Interface mutations in a minibinder against a BMC domain-containing protein

The starting design was a 93-residue helical minibinder that sat with its third and fourth helices against the target, a BMC domain-containing protein. All structures and mutation effects described here came from computational prediction, and none was measured.

Target sequence: MERYQAIGAVETFGLVYALEAADAMVKASDVDVIAYVNTASGYIAVIVQGETAACKTAVEAGVKAVETMGTEVYSSVVIPGPHEDLKKIIDKYSLEMMFPEETVE

Starting binder: SRRRFAESLRALRRFAARIGGPAGDEFRRTLRRILEAASPDNEREVQQGSALLWFIIRREVSDPDERRRVFQALAALEQALFESPELGAEALQ

Predicted starting complex, target first:
Amino acid sequence: MERYQAIGAVETFGLVYALEAADAMVKASDVDVIAYVNTASGYIAVIVQGETAACKTAVEAGVKAVETMGTEVYSSVVIPGPHEDLKKIIDKYSLEMMFPEETVE
Amino acid sequence: SRRRFAESLRALRRFAARIGGPAGDEFRRTLRRILEAASPDNEREVQQGSALLWFIIRREVSDPDERRRVFQALAALEQALFESPELGAEALQ
């Protein structure tokens, strides 16, 4: 059913823009947000999972949402076949989901 | 910068006053908590508070242009506190 499908990521300075990106990503295609990763002081990567094409559509939408807000993403990526150890890295550096309901509306 | 922080904080305080009532009170309390908690070693409290404010703005504002403007002010405040946490305590004086 899941898993080891593609990963999409959008990285922003600050959680506010990450939440906006996440909202746009899940609305644009069939992806799930699986993590918010604190990659550096203040920088947050939103991680989604789904089919490769869905992740590409999601990342494009997330980047566009952030640009519409008047800023640029720090980075973005789609990884079509992530190694299973990537999940361990994501889990190690992810923010604990403080308010899961806040990212699903 | 110090100027961008002040402008953002002012905009957020005006927003809280504009929505008023329990939602405005919740917004002000959370904003105060963020300012109090900001420190080099406490990014989590700023992030958590910012997420709560993001949720309140999303819940209370339906106009896309107003929502975007308030989100921009919130993001600027969050970013300034990550760069210069001491601005939080200064704003409470």
């Amino acid at each position: 059913m899941e898993r080891y499908q593609a990963i999409g990521a959008v990285e922003t300075f600050g959680l506010v823009y990450a939440l906006e990106a996440a909202d746009a990503m899940v609305k644009a295609s069939d992806v799930d947000v699986i993590a918010y990763v604190n990659t550096a002081s203040g920088y947050i990567a939103v991680i989604v999972q789904g089919e490769t094409a869905a992740c590409k559509t999601a990342v494009e939408a997330g980047v566009k949402a952030v640009e519409t807000m008047g800023t640029e993403v720090y980075s973005s990526v789609v990884i079509p076949g992530p190694h299973e150890d990537l999940k361990k890295i994501i889990d190690k550096y992810s923010l604990e989901m403080m308010f899961p309901e806040e990212t699903v509306e | 910068s110090r100027r961008r922080f002040a402008e953002s904080l002012r905009a957020l305080r005006r927003f809280a006053a504009r929505i008023g009532g329990p939602a405005g009170d919740e917004f002000r309390r959370t904003l105060r908590r963020i300012l109090e908690a900001a420190s080099p070693d406490n990014e989590r409290e700023v992030q958590q508070g910012s997420a709560l404010l993001w949720f309140i703005i999303r819940r209370e504002v339906s106009d896309p242009d107003e929502r975007r403007r308030v989100f921009q002010a919130l993001a600027a405040l969050e970013q300034a506190l990550f760069e210069s946490p001491e601005l939080g305590a200064e704003a409470l004086q």

Binder helix 4 supplied most of the interface. Its R68, F71 and Q72 gathered around target M69, L74 and A75 lay against target V16, and E78, Q79, F82 and E83 met the target stretch from F13 to V16. On binder helix 3, E43 reached the target's S41/G42 loop, Q48 touched target M98, and W54 and R58 faced the target helix carrying L19, E20 and D23. Each round made one mutation in the best design so far, called the parent, and was judged against it.

1. The first mutation was L52M, at a helix 3 leucine that had no consistent contact with the target. It was predicted to be neutral, so the starting design remained the parent. Methionine found no regular partner either, which probably explains why exchanging these hydrophobic side chains mattered little.

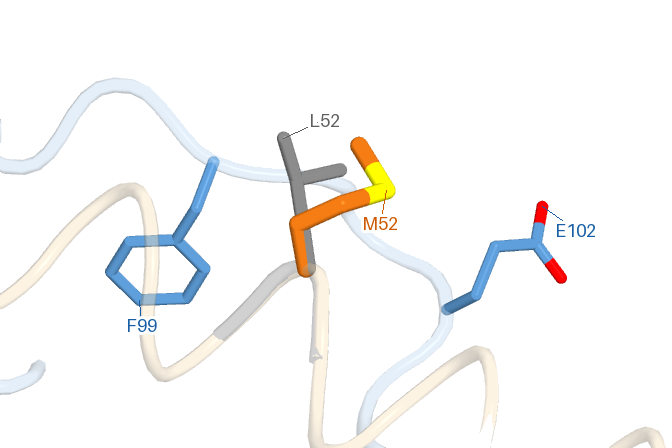
Binder mutation L52M near target F99 and E102, with the old side chain in gray, the new one in orange and target residues in blue. Only one of the repeated predictions is pictured each time, with dashes for its possible hydrogen bonds; the text follows the consensus of the predictions, so the two can differ.

2. Q48E put a negative charge on the helix 3 glutamine that rested against target M98. The predicted effect was neutral, and the parent kept Q48. The glutamate left M98 and only grazed target E96, suggesting that the M98 contact had contributed little.

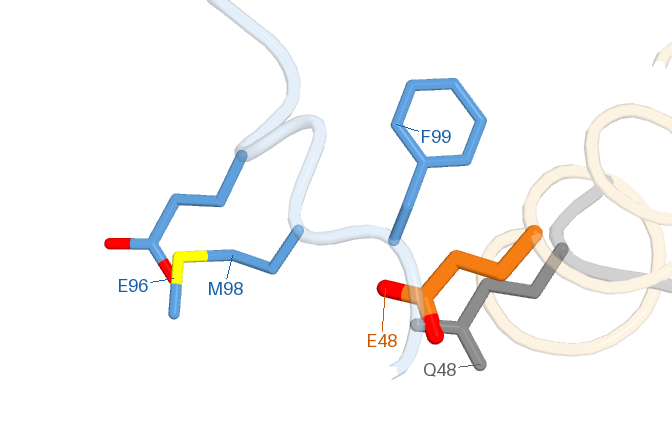
Binder mutation Q48E with target E96, M98 and F99.

3. R58E reversed the charge of a helix 3 arginine that formed a salt bridge with target D23 while lying near the positive target K27. The reversal was predicted to be neutral and was not retained. It replaced the salt bridge with a like-charge pairing beside D23, while binder F55 gained contact with target F99 and binder E78 with target V16. Those gains, or relief of the repulsion from K27, may have offset the loss.

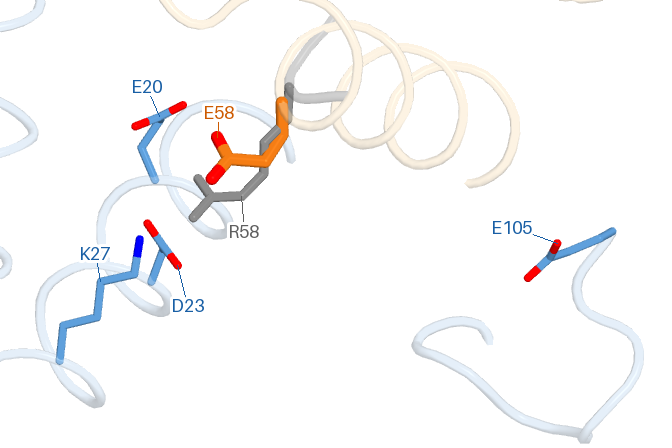
Binder mutation R58E with target E20, D23, K27 and E105.

4. R44K exchanged one positive residue for another on helix 3, where the arginine just brushed target E96. This round came out neutral in the prediction, leaving the parent unchanged. Lysine made no lasting contact, and binder E43 lost its hydrogen bond to the backbone of target G42. Neither interaction appeared to carry much weight.

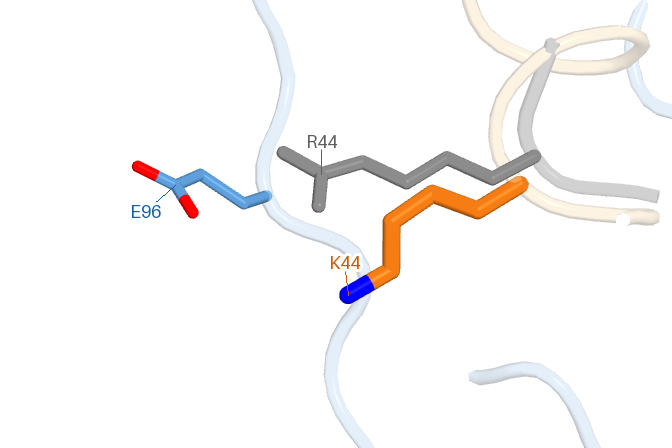
Binder mutation R44K with target E96.

5. Q48N kept the amide of the glutamine touching target M98 but shortened the side chain by one carbon. It was predicted to be neutral and was set aside. Asparagine only skimmed target E96 and M98, and binder A51 picked up contact with target F99. As with Q48E, close contact with M98 seemed dispensable.

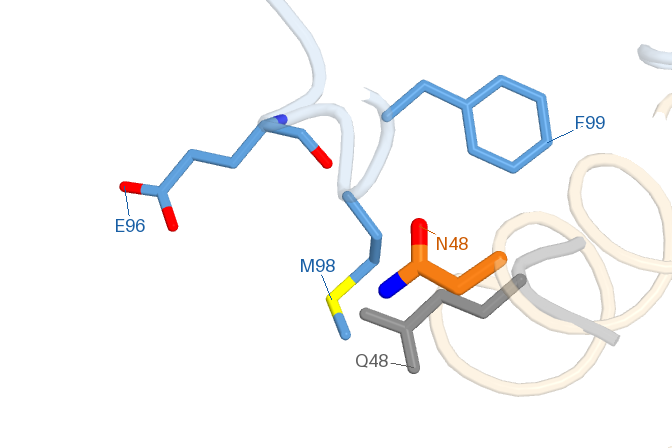
Binder mutation Q48N with target E96, M98 and F99.

6. E78L replaced a helix 4 glutamate that nestled against target G14 and L15 and hydrogen-bonded to the backbone of target L15 and V16. The mutation was predicted to be deleterious, and E78 stayed. The mutant could not be placed on the target with confidence, so its contacts could not be read. L15 and V16 begin a target helix, where exposed backbone NH groups typically welcome a carboxylate, and leucine probably suffered because it cannot accept their hydrogen bonds.

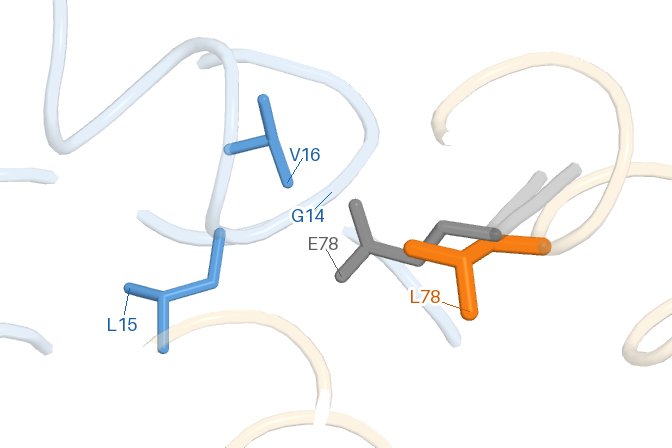
Binder mutation E78L with target G14, L15 and V16.

7. R58Y put an aromatic ring in place of the arginine paired with target D23. The prediction was neutral, and the parent retained arginine. Tyrosine lay against D23 and hydrogen-bonded to target K27, while binder F55 and E78 again gained contact with target F99 and V16, respectively. With positive, negative and aromatic residues faring alike here, the salt bridge looked optional.

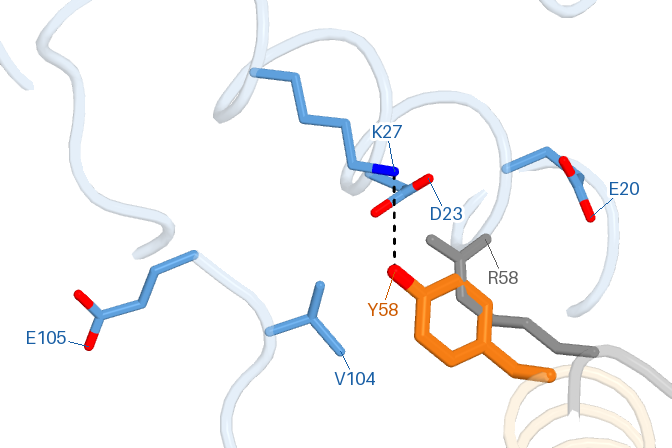
Binder mutation R58Y with target E20, D23, K27, V104 and E105.

8. E43L removed the helix 3 carboxylate that hydrogen-bonded to target S41 and the backbone of target G42. It was predicted to be neutral and was not carried forward. Leucine made only glancing contact with that loop, and binder F82 gained contact with target G14. The lost hydrogen bonds were probably worth little, as often happens where water can replace them.

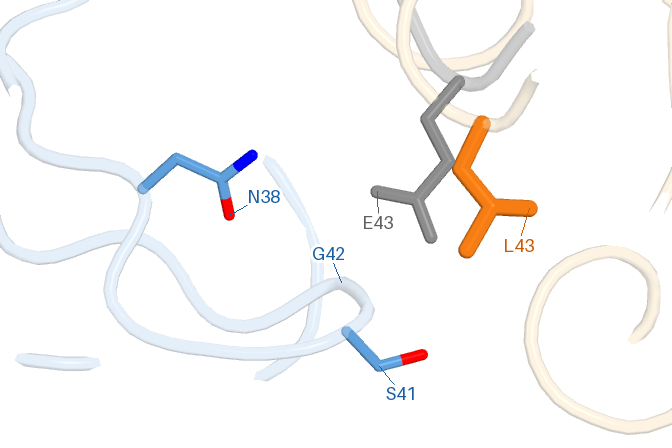
Binder mutation E43L with target N38, S41 and G42.

9. F82I put a smaller, branched side chain on helix 4, where phenylalanine had leaned on target F13 and G42. This mutation was predicted to be strongly beneficial, and the mutant became the parent. Isoleucine touched the same residues, while binder Q47 gained contact with target L15 and binder E78 with target V16. The ring may have been too bulky to let the helices settle, although the contacts alone did not explain the size of the gain.

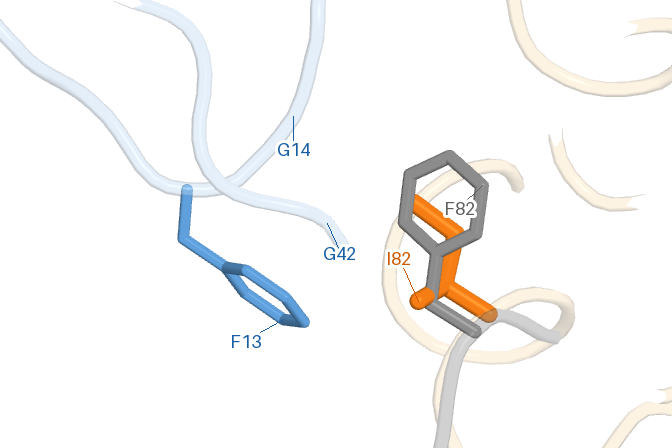
Binder mutation F82I with target F13, G14 and G42.

10. On the F82I parent, Q72V replaced a helix 4 glutamine that lay along target M69 and hydrogen-bonded to its backbone. The change was predicted to be neutral, so Q72 remained. Valine lost the hydrogen bond and scarcely reached M69, implying that the interface did not depend on this glutamine.

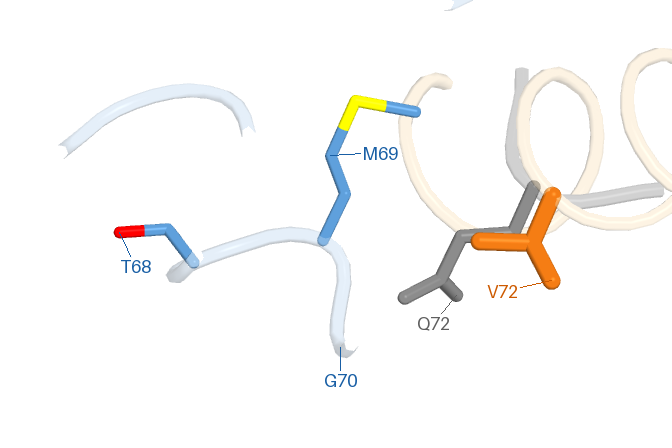
Binder mutation Q72V with target T68, M69 and G70.

11. S50I changed a small polar residue on helix 3 that had only fleeting contact with target V16. It was predicted to be beneficial and joined F82I in the parent. Isoleucine settled against target L15, and covering that hydrophobic side chain was the likeliest source of the gain. The surroundings shifted too: binder E43 gained a hydrogen bond to target N38 and binder R58 a salt bridge to target E20. Binder E43 and Q47 stopped resting on target S41 and L15, respectively, and binder Q48 lost a hydrogen bond to the backbone of target E96.

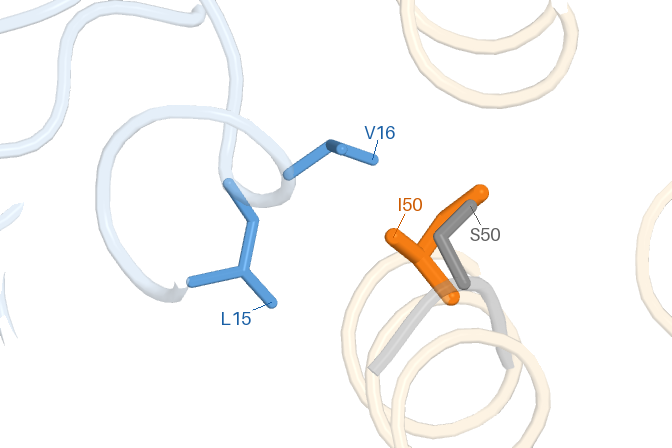
Binder mutation S50I with target L15 and V16.

12. E78A cut back to a methyl group the glutamate that held the backbone of target L15 and V16. The predicted effect was strongly deleterious, and the mutation was rejected. Alanine had no stable contact with the target, and binder Q79 and I82 both lost their hold on target F13. New contacts from binder Q47 to target L15 and binder L52 to target P100 did not compensate. Together with E78L, this suggested that the carboxylate capped the target helix and helped position this end of binder helix 4.

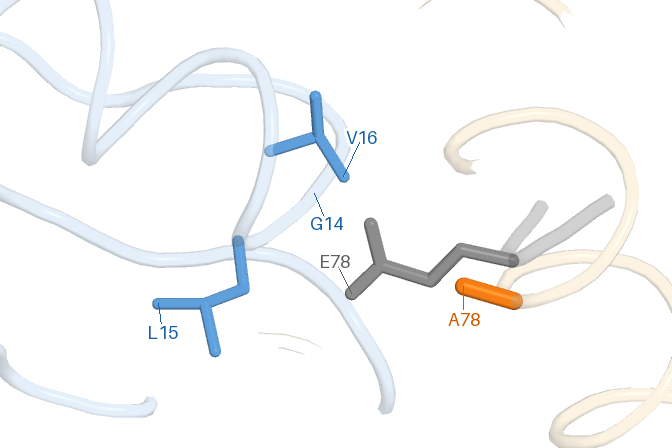
Binder mutation E78A with target G14, L15 and V16.

13. F71L reduced the size of the helix 4 residue that sat against target E20 and M69. Leucine was predicted to be beneficial, and the new parent carried it along with S50I and F82I. It kept both partners, while binder A51 lost contact with target F99. Leucine may have fitted the space more comfortably, but the contacts offered no clear reason.

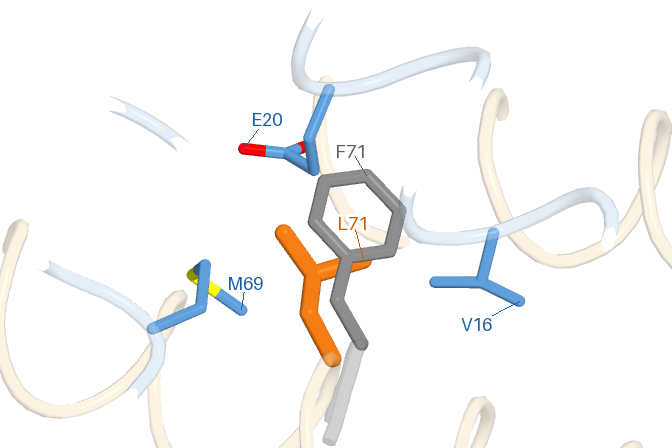
Binder mutation F71L with target V16, E20 and M69.

14. R44L introduced a hydrophobic residue at a helix 3 position whose arginine had no persistent target contact in this parent. The result was predicted to be neutral, and R44 was kept. Leucine came only lightly against target E96, and binder A51 regained contact with target F99. As R44K had suggested, this position was probably too peripheral to matter.

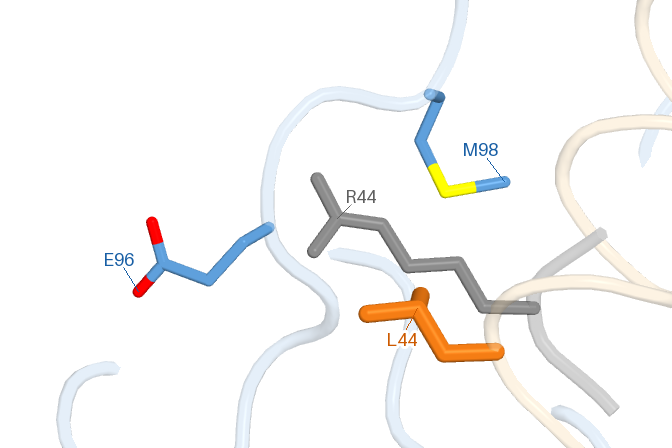
Binder mutation R44L with target E96 and M98.

15. E83W placed a large aromatic side chain on helix 4, where glutamate had touched target F13. It was predicted to be neutral, and the parent stood. Tryptophan also rested on F13 but reached no new partner, so its extra surface apparently added little.

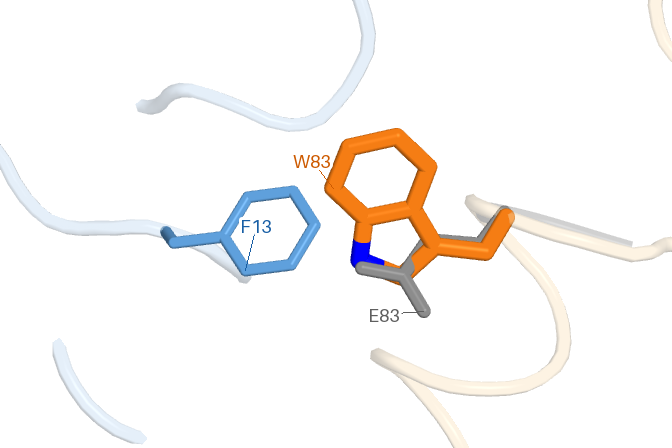
Binder mutation E83W with target F13.

16. R68T shortened the helix 4 arginine that lay against target M69 and removed its charge. The prediction was neutral, and the mutation was not adopted. The threonine made only marginal contact with M69. Like Q72V, this suggested that an individual contact around that methionine could be loosened at little cost.

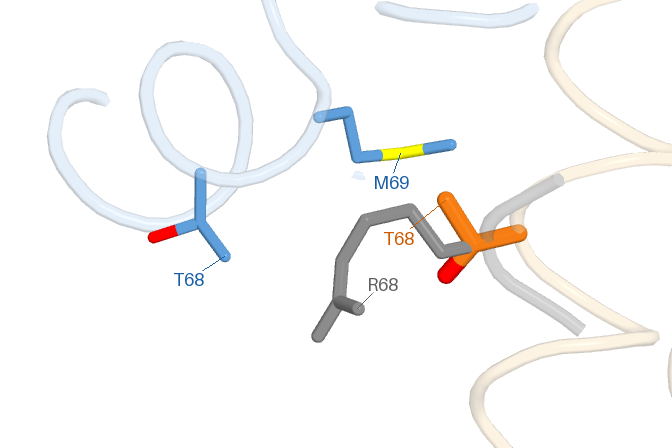
Binder mutation R68T with the target's own T68 and M69.

The best design overall was the parent established in round 13, carrying S50I, F71L and F82I. Together these mutations were predicted to be strongly beneficial relative to the start, and the interface was modelled with confidence.

Final binder: SRRRFAESLRALRRFAARIGGPAGDEFRRTLRRILEAASPDNEREVQQGIALLWFIIRREVSDPDERRRVLQALAALEQALIESPELGAEALQ

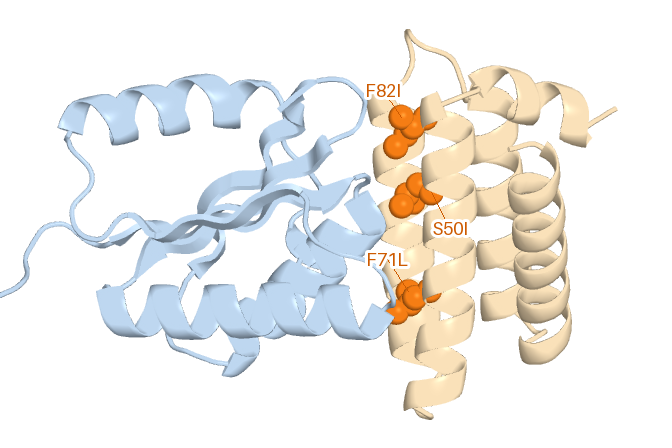
The whole final complex, with the target in pale blue, the binder in pale orange and the side chains changed by S50I, F71L and F82I as orange spheres.

Above all, the predictions favored keeping a glutamate at binder position 78 to accept hydrogen bonds from the backbone of target L15 and V16. Around it they favored medium-sized aliphatic side chains: isoleucine at binder position 82 against target F13 and G42, isoleucine at 50 against target L15, and leucine at 71 against target E20 and M69. Binder W54, L74, A75 and Q79 also lined the final interface, but they were never mutated, so their preferences remained untested.

Binder positions 43, 44, 48, 52, 58, 68, 72 and 83 tolerated every substitution tried, even when a hydrogen bond or salt bridge was lost, and none offered a gain. On these predictions, the choices to avoid were phenylalanine at 71 or 82, a small polar serine at 50 and, especially, a nonpolar replacement for the glutamate at 78.